Biochemist: A lone tyrosine is the only aromatic residue in this largely polar site on our target, a biotin carboxylase N-terminal domain-containing protein from Enterobacteriaceae.

The target sequence is: MKFSKILVANRGEIAVRVMQTAKAMGYQTVAVYSDADRNARHVQEADEAVYIGASKVSESYLSIAKIIEACKKTGADAVHPGYGFLSENTVFAQACIANQITFI

The starting antibody Fv is: VH: QVQLQQPGAELVKPGASVRLSCKASGYDFTIYAIYWVRQRPGQGLQSIGGIFVRNGRTNFNERFKTKATLTVDKSSSIAYLQLNSLTSEDSAVYYCTRPRKEYSPSDFPYWGQGTLVTVSA VL: DIQMTQTTSSLSASLGDRVTISCRASQDIRNNLNWYQQKPDGTVKLLIYYTDDLQSGVSSRFSGSGSGTDYSLTIKNLEQEDIATYFCQQYRSYPYTFGGGTKLEIK

Predicted complex (target, then binder):
Amino acid sequence: MKFSKILVANRGEIAVRVMQTAKAMGYQTVAVYSDADRNARHVQEADEAVYIGASKVSESYLSIAKIIEACKKTGADAVHPGYGFLSENTVFAQACIANQITFI
Amino acid sequence: QVQLQQPGAELVKPGASVRLSCKASGYDFTIYAIYWVRQRPGQGLQSIGGIFVRNGRTNFNERFKTKATLTVDKSSSIAYLQLNSLTSEDSAVYYCTRPRKEYSPSDFPYWGQGTLVTVSA
Amino acid sequence: DIQMTQTTSSLSASLGDRVTISCRASQDIRNNLNWYQQKPDGTVKLLIYYTDDLQSGVSSRFSGSGSGTDYSLTIKNLEQEDIATYFCQQYRSYPYTFGGGTKLEIK
């Protein structure tokens, strides 16, 4: 099943590259950001962006619950984790499946 | 206190253009998008499009892409909707609205009072 | 575009009643649904967002429910100020679309 809106669960150059490819393929993009990244390039280039918490990665980019909520509240039907952070986290992949969100 | 101020009415002739204003106050205008919604007489609400003030990027309902132009004046905190080549079909109330979140236009808690546009020969 | 349908265009009820307004989406919108009230003077107000989250300053007499394609707004203990037209709106995919509205009238 094809998705139309992809949330990129990462930041910086990783997120910018993923979003640029997704936009070229015709998808809408959602960025996430912590307090430290509020004005980052990946936030400004996305179609939407969602605040996910404090500057600590454990309270933001590594919080499965906050990423899943961001998908639900924006209507994202897919998540691209980039690399690092939650990209190899099987609990996160299972949480995406349980919420009908495609894990890329 | 967030406020969006719109003029009450505009009377225009067919074939002309009109530029509707939405003056924002009570918040940092550059952080949030402004969206526009049309309501024809006796009908429901229809999305026109929105503009992200910070970078000028727009989202349009495709039906309005050639009819409407969205702009902002950051220094005066005014968003504009320009409607071109007006016909009687464009007679409606036009609302501006602001989303709750700075980058996510999912829900709209703040609305202007609307501007009634009447296109009459 | 996602079509939003409110099959009841007009609803007549008495003060103190409990009324339910329905909204159906043409496809699964995963609870990305809001409810708005439009008073007779044209004033528009957000009531409910994300299916069942109550907007600040809105009476707890209003509640939302639903999932998938079927959603409802419930108004309990109906008051005179509730006379309005009620619109659902999806934000699953752009363009965001509204239902046709349900006009609530007193008797």

How do they meet?

Structural biologist: Every structure and binding effect here is inferred by computation, not observed. H: and L: mark the antibody's heavy and light chains, target residues have no prefix, and numbering is sequential along each chain.

That tyrosine, Y33, joins V43 and A49 in cradling H:Y103 of CDR-H3, whose backbone hydrogen-bonds to that of A49. Salt bridges link H:E102 to R38, H:R57 to D47, L:D53 to K73 and L:R92 to D77. Each mutant is built on and compared with the best so far, the working design.

Biochemist: Would H:N59→R make binding worse or better?

Structural biologist: Far better, by prediction, so it becomes the working design. In CDR-H2, the asparagine has no steady contact, and the arginine only grazes Q28 and D47. Elsewhere, H:R57 meets E45, L:R30 hydrogen-bonds to the N99 backbone and L:S93 to Q28, while the D47 salt bridge and hydrogen bonds to the Q44 and K73 backbones go. These trades don't clearly explain so large a gain.

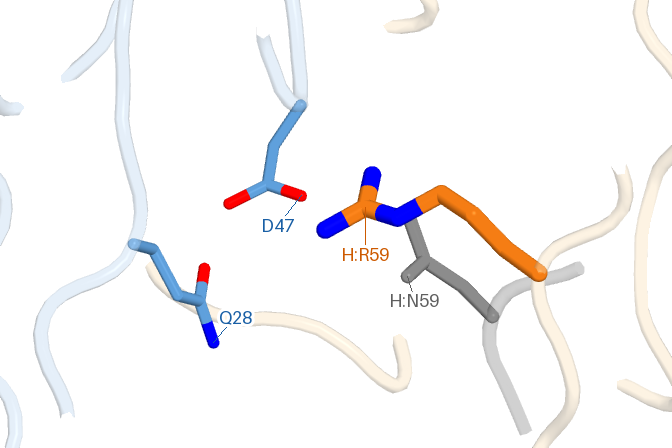
H:N59→R is shown with the old side chain gray, the new one orange, and target residues Q28 and D47 blue. Dashes in these pictures mark polar contacts in a single prediction; some don't hold up in repeat predictions, and the text doesn't count them.

Biochemist: What is your best estimate: does H:I31→F strengthen, weaken or preserve binding?

Structural biologist: It weakens it greatly, by this estimate, and is dropped. The phenylalanine in CDR-H1 rests against R38, where isoleucine has no lasting contact, but a backbone hydrogen bond from L:Y94 to Q28 disappears. The contacts leave the size of the loss unexplained.

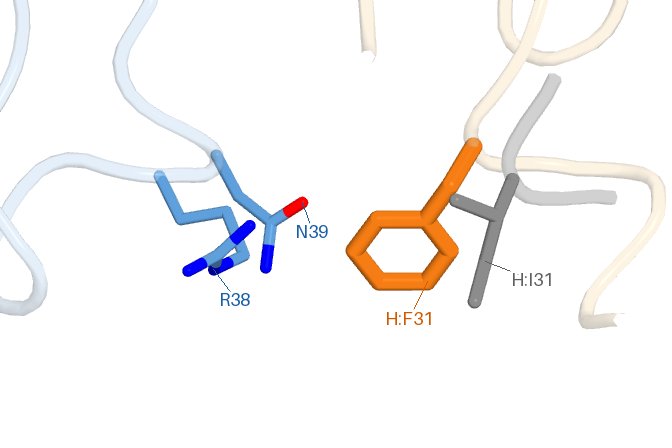
H:I31→F is shown with target residues R38 and N39.

Biochemist: How would you categorise H:F52→H + H:R54→A + H:R59→N + L:S93→H: affinity-enhancing, reducing or neutral?

Structural biologist: Affinity-reducing, as modelled, so the working design stays. Positions H:52 and H:54 lose faint contacts with D47 and N39, while H:59 still skims Q28 and D47. In CDR-L3, position L:93 switches its hydrogen bond from Q28 to D77. Undoing the helpful H:R59 may contribute, but the replacements can't be separated.

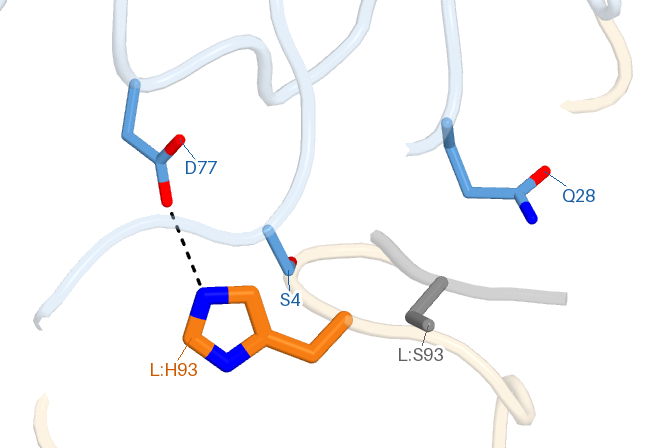
L:S93→H is shown with target residues S4, Q28 and D77.

Biochemist: Does H:I31→F + H:R59→I + H:P105→R + H:S106→L reduce the hold on the target?

Structural biologist: No, the predicted hold becomes firmer, and all four enter the working design. In CDR-H3, H:P105 only brushes E48, whereas arginine forms a salt bridge with it, lies against D47 and hydrogen-bonds to Q28. A long, positive side chain plausibly suits that acidic pair. Next door, a serine skimming K73 becomes a leucine nestled against the helix at T74.

H:F31 contacts R38 and N39, and H:I59 just reaches Q28. No replacement earns sole credit, and this set includes the phenylalanine that fares badly alone.

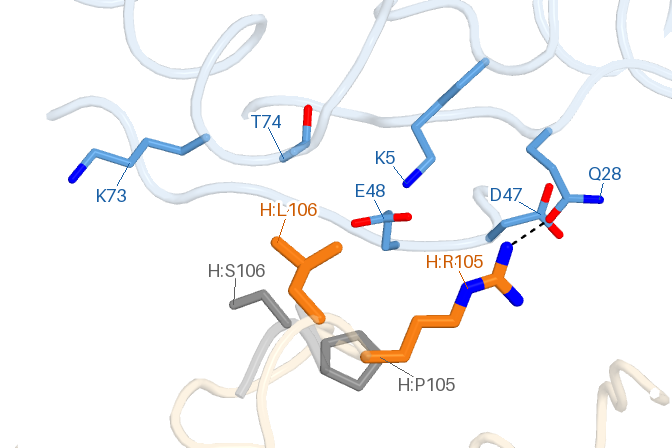
H:P105→R + H:S106→L is shown with target residues including Q28, D47, E48 and T74.

Biochemist: H:I59→R + H:R105→Y + L:R30→Y + L:Y91→F: keep or toss?

Structural biologist: Toss; predicted binding worsens sharply. No reliable pose emerges, so I can reason only from the old contacts. Tyrosine lacks the charge for H:R105's salt bridge to E48. Also at risk are L:R30's hydrogen bonds to the N99 and Q100 backbones, L:Y91's to the K73 backbone, and H:I59's light touch on Q28.

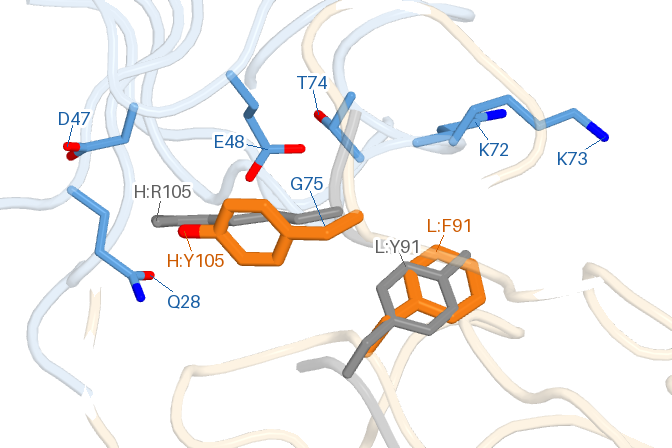
L:Y91→F + H:R105→Y is shown with target residues including Q28, E48, K73 and T74.

Biochemist: Hypothetically, would H:L106→K make this a worse binder or a better one?

Structural biologist: Far worse, by prediction, so leucine stays. It sits against T74, whereas the lysine mutant has no dependable pose. A likely reason is that leucine suits threonine's methyl group, while lysine brings positive charge near the target's K5 and K73.

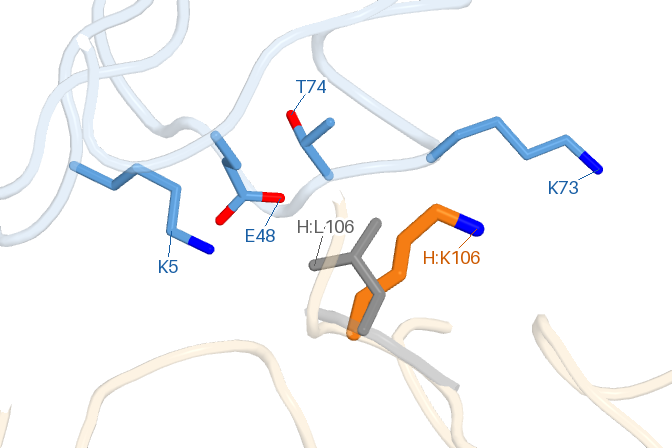
H:L106→K is shown with target residues K5, E48, K73 and T74.

Biochemist: Do you estimate that H:F52→I + L:S93→G strengthens, weakens or preserves binding?

Structural biologist: It strengthens it, by this estimate, and both are carried forward. Isoleucine settles against D47, where phenylalanine has no steady contact. Nearby, H:R54 gains hydrogen bonds to the Q44 and A46 backbones and H:I59 closes on Q28, though some contacts go, including H:E102's hydrogen bond to Y33. The smaller side chain may let CDR-H2 seat better. Position L:93 has no stable contact before or after, but glycine could contribute through loop flexibility.

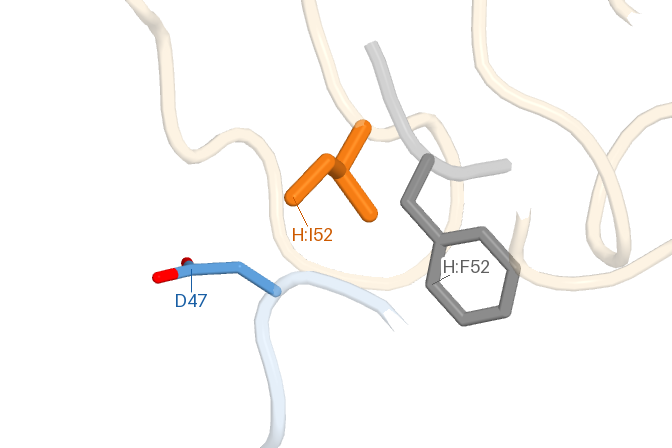
H:F52→I is shown with target residue D47.

Biochemist: Is H:R100→A + H:R105→D affinity-enhancing, reducing or neutral?

Structural biologist: Strongly affinity-reducing, as computed, so neither is kept. Position H:100 in CDR-H3 makes no steady target contact either way. At H:105, aspartate gives up the Q28 hydrogen bond and the E48 salt bridge, and puts its own negative charge beside E48. Repulsion is a plausible cause, though an indirect effect of the alanine remains possible.

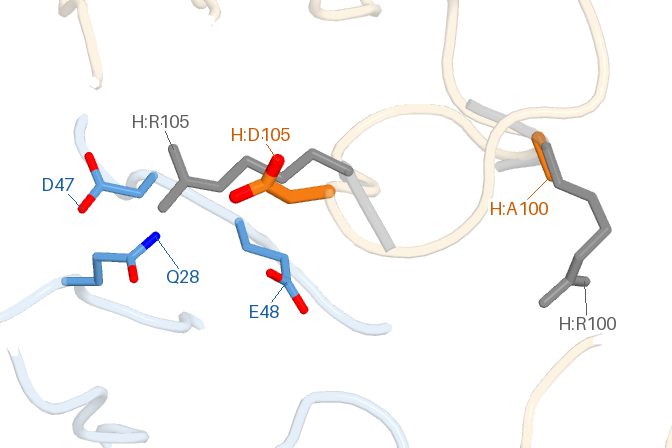
H:R105→D + H:R100→A is shown with target residues Q28, D47 and E48.

Biochemist: Does H:F31→G + H:I52→F + H:R105→P + L:N32→L loosen the hold?

Structural biologist: Yes, the expected hold is much reduced, and the working design stands. The mutant can't be placed with confidence. The outgoing heavy-chain residues contact R38, D47, Q28 and E48, and L:N32 in CDR-L1 hydrogen-bonds to the K72 backbone, which a leucine side chain cannot do. Any of these losses could matter.

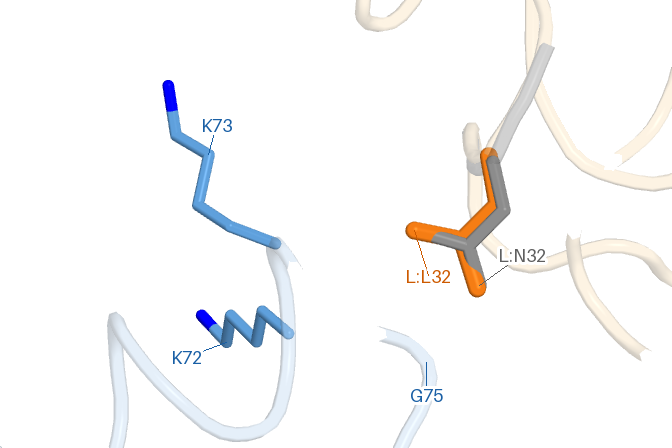
L:N32→L is laid onto the earlier design's pose, with target residues K72, K73 and G75.

Biochemist: H:R105→D alone: keep or toss, binding-wise?

Structural biologist: Toss; computed binding is far worse. No trustworthy pose remains, but this isolates the replacement: aspartate is damaging without any change at H:100. That fits the inference that the surface around E48 favors a positive hydrogen-bond donor and repels another acid.

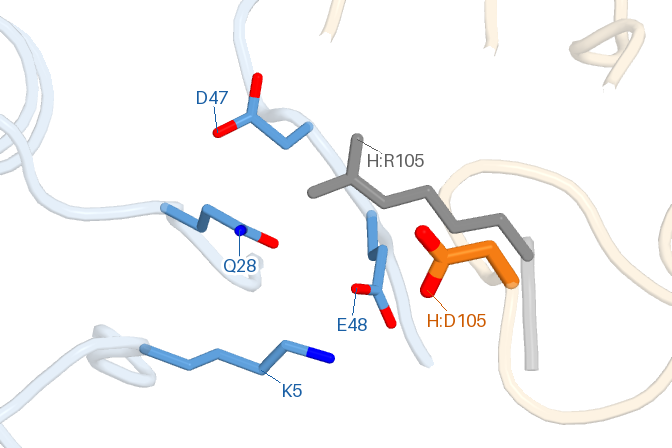
H:R105→D is laid onto the earlier design's pose, with target residues K5, Q28, D47 and E48.

Biochemist: Would L:R30→K make binding worse or better?

Structural biologist: Neither; it is predicted to be about the same, and arginine stays. From CDR-L1, arginine lies along Q100 and hydrogen-bonds to the N99 and Q100 backbones. Lysine still hydrogen-bonds to Q100, so this target loop seems to accept either long, positive donor.

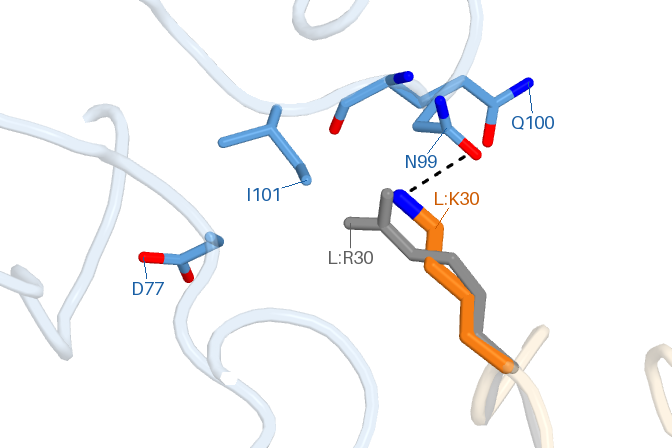
L:R30→K is shown with target residues D77, N99, Q100 and I101.

Biochemist: What is your estimate for H:Y103→L + H:L106→I: stronger, weaker or preserved binding?

Structural biologist: Weaker, by this estimate, so both are set aside. Leucine at H:103 retains the packing and backbone pairing with A49. It loses tyrosine's contacts with Y33 and V43 and its hydrogen bonds to Q44 and the R38 backbone, presumably for lack of the ring and hydroxyl. At H:106, isoleucine, which branches closer to the backbone, trades leucine's fit against T74 for glancing contacts with K5, E48, K73 and T74. Either replacement could be responsible.

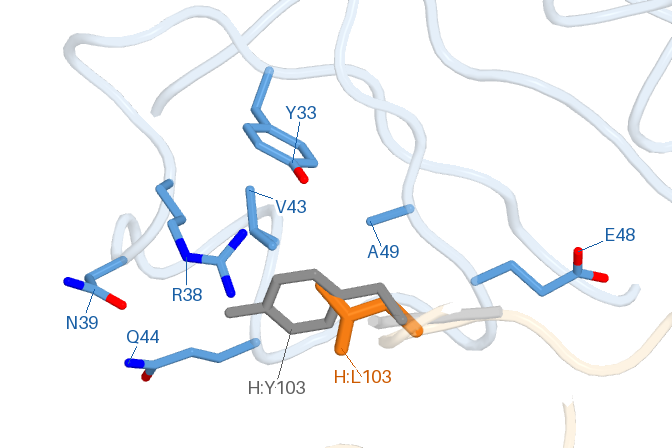
H:Y103→L is shown with target residues including Y33, R38, V43, Q44 and A49.

Biochemist: Categorise H:N55→D + L:R30→K + L:Y91→V + L:Y96→D: does it enhance affinity, reduce it or leave it alone?

Structural biologist: It greatly reduces predicted affinity, and nothing is carried forward. There is no convincing pose to inspect. Valine cannot reproduce L:Y91's reach to K73 and T74. H:N55 only skirts Q44, E45 and A46, and L:Y96 has no steady contact, but aspartates there add negative charge to a binder facing several acids. The lysine is tolerated alone, so suspicion falls on the others or the combination.

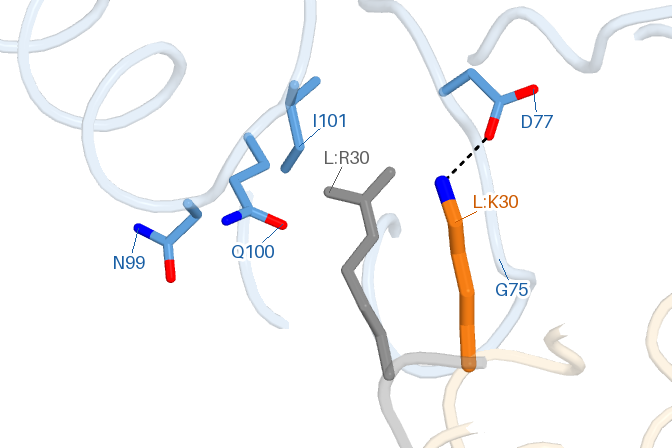
L:R30→K is shown with target residues including D77, N99 and Q100.

Biochemist: Does H:I59→R reduce how well the binder holds on?

Structural biologist: No, the modelled hold is essentially unaffected, and isoleucine stays. Both side chains lean on Q28, perhaps because arginine's hydrocarbon stem can stand in for isoleucine. Elsewhere, hydrogen bonds to Y33 and the G75 backbone appear, while H:R57 loses its packing against K23 and L:Y91 against T74.

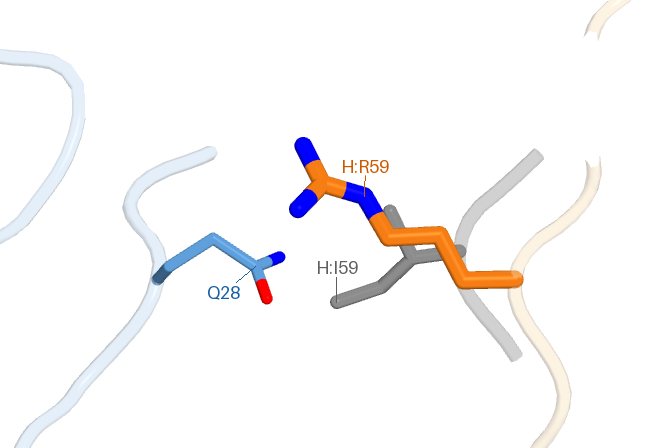
H:I59→R is shown with target residue Q28.

Biochemist: H:F31→H + H:R57→S + L:Y91→L + L:Y96→F: keep or toss?

Structural biologist: Toss; expected binding falls steeply. With no credible pose, the cause is uncertain. Serine cannot replace H:R57's salt bridge to D47, although it removes a positive charge close to K23. Leucine lacks L:Y91's hydrogen-bonding hydroxyl, and histidine may alter H:F31's fit against R38. L:Y96 has no steady contact to lose.

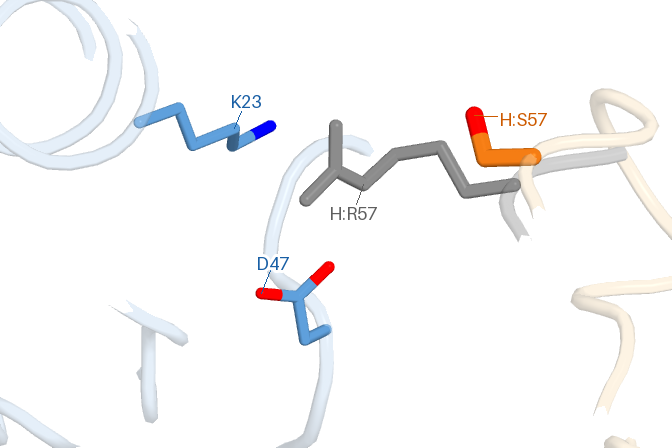
H:R57→S is laid onto the earlier design's pose, with target residues K23 and D47.

Biochemist: Which design comes out best overall?

Structural biologist: The one carrying H:I31→F + H:F52→I + H:N59→I + H:P105→R + H:S106→L + L:S93→G. It is predicted to bind far better than the start, with a confidently modelled interface.

Its sequence is: VH: QVQLQQPGAELVKPGASVRLSCKASGYDFTFYAIYWVRQRPGQGLQSIGGIIVRNGRTIFNERFKTKATLTVDKSSSIAYLQLNSLTSEDSAVYYCTRPRKEYSRLDFPYWGQGTLVTVSA VL: DIQMTQTTSSLSASLGDRVTISCRASQDIRNNLNWYQQKPDGTVKLLIYYTDDLQSGVSSRFSGSGSGTDYSLTIKNLEQEDIATYFCQQYRGYPYTFGGGTKLEIK

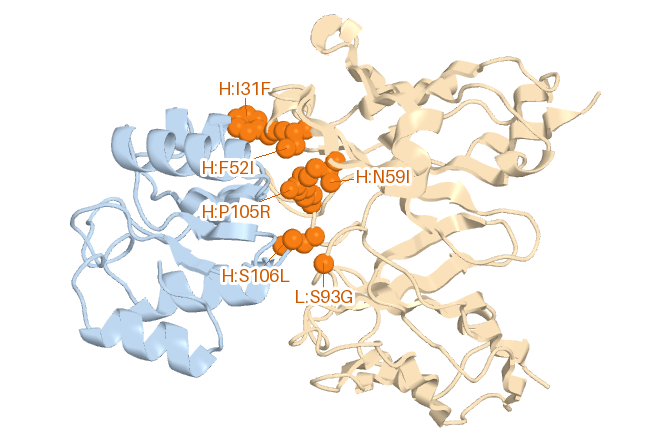
The final complex is shown with the target pale blue, the binder pale orange, and side chains that differ from the start as orange spheres.

Biochemist: So what does this target want from a binder?

Structural biologist: The predictions favor a CDR-H3 with tyrosine at H:103 against Y33, V43 and A49, arginine at H:105 for E48 and Q28, and leucine at H:106 against T74. Single replacements support the last two, while the tyrosine's case rests on its contacts and a double mutant.

Around that core, they favor isoleucine or arginine at H:59, arginine or lysine at L:30, and isoleucine at H:52 together with glycine at L:93. The best model also has L:Y91 against the helix and salt bridges from H:R57, H:E102, L:D53 and L:R92, though none of these is tested alone.

They argue against an acid at H:105, a lysine at H:106, and assuming that an added contact must help: phenylalanine at H:31 reaches R38, yet lowers predicted binding when introduced by itself.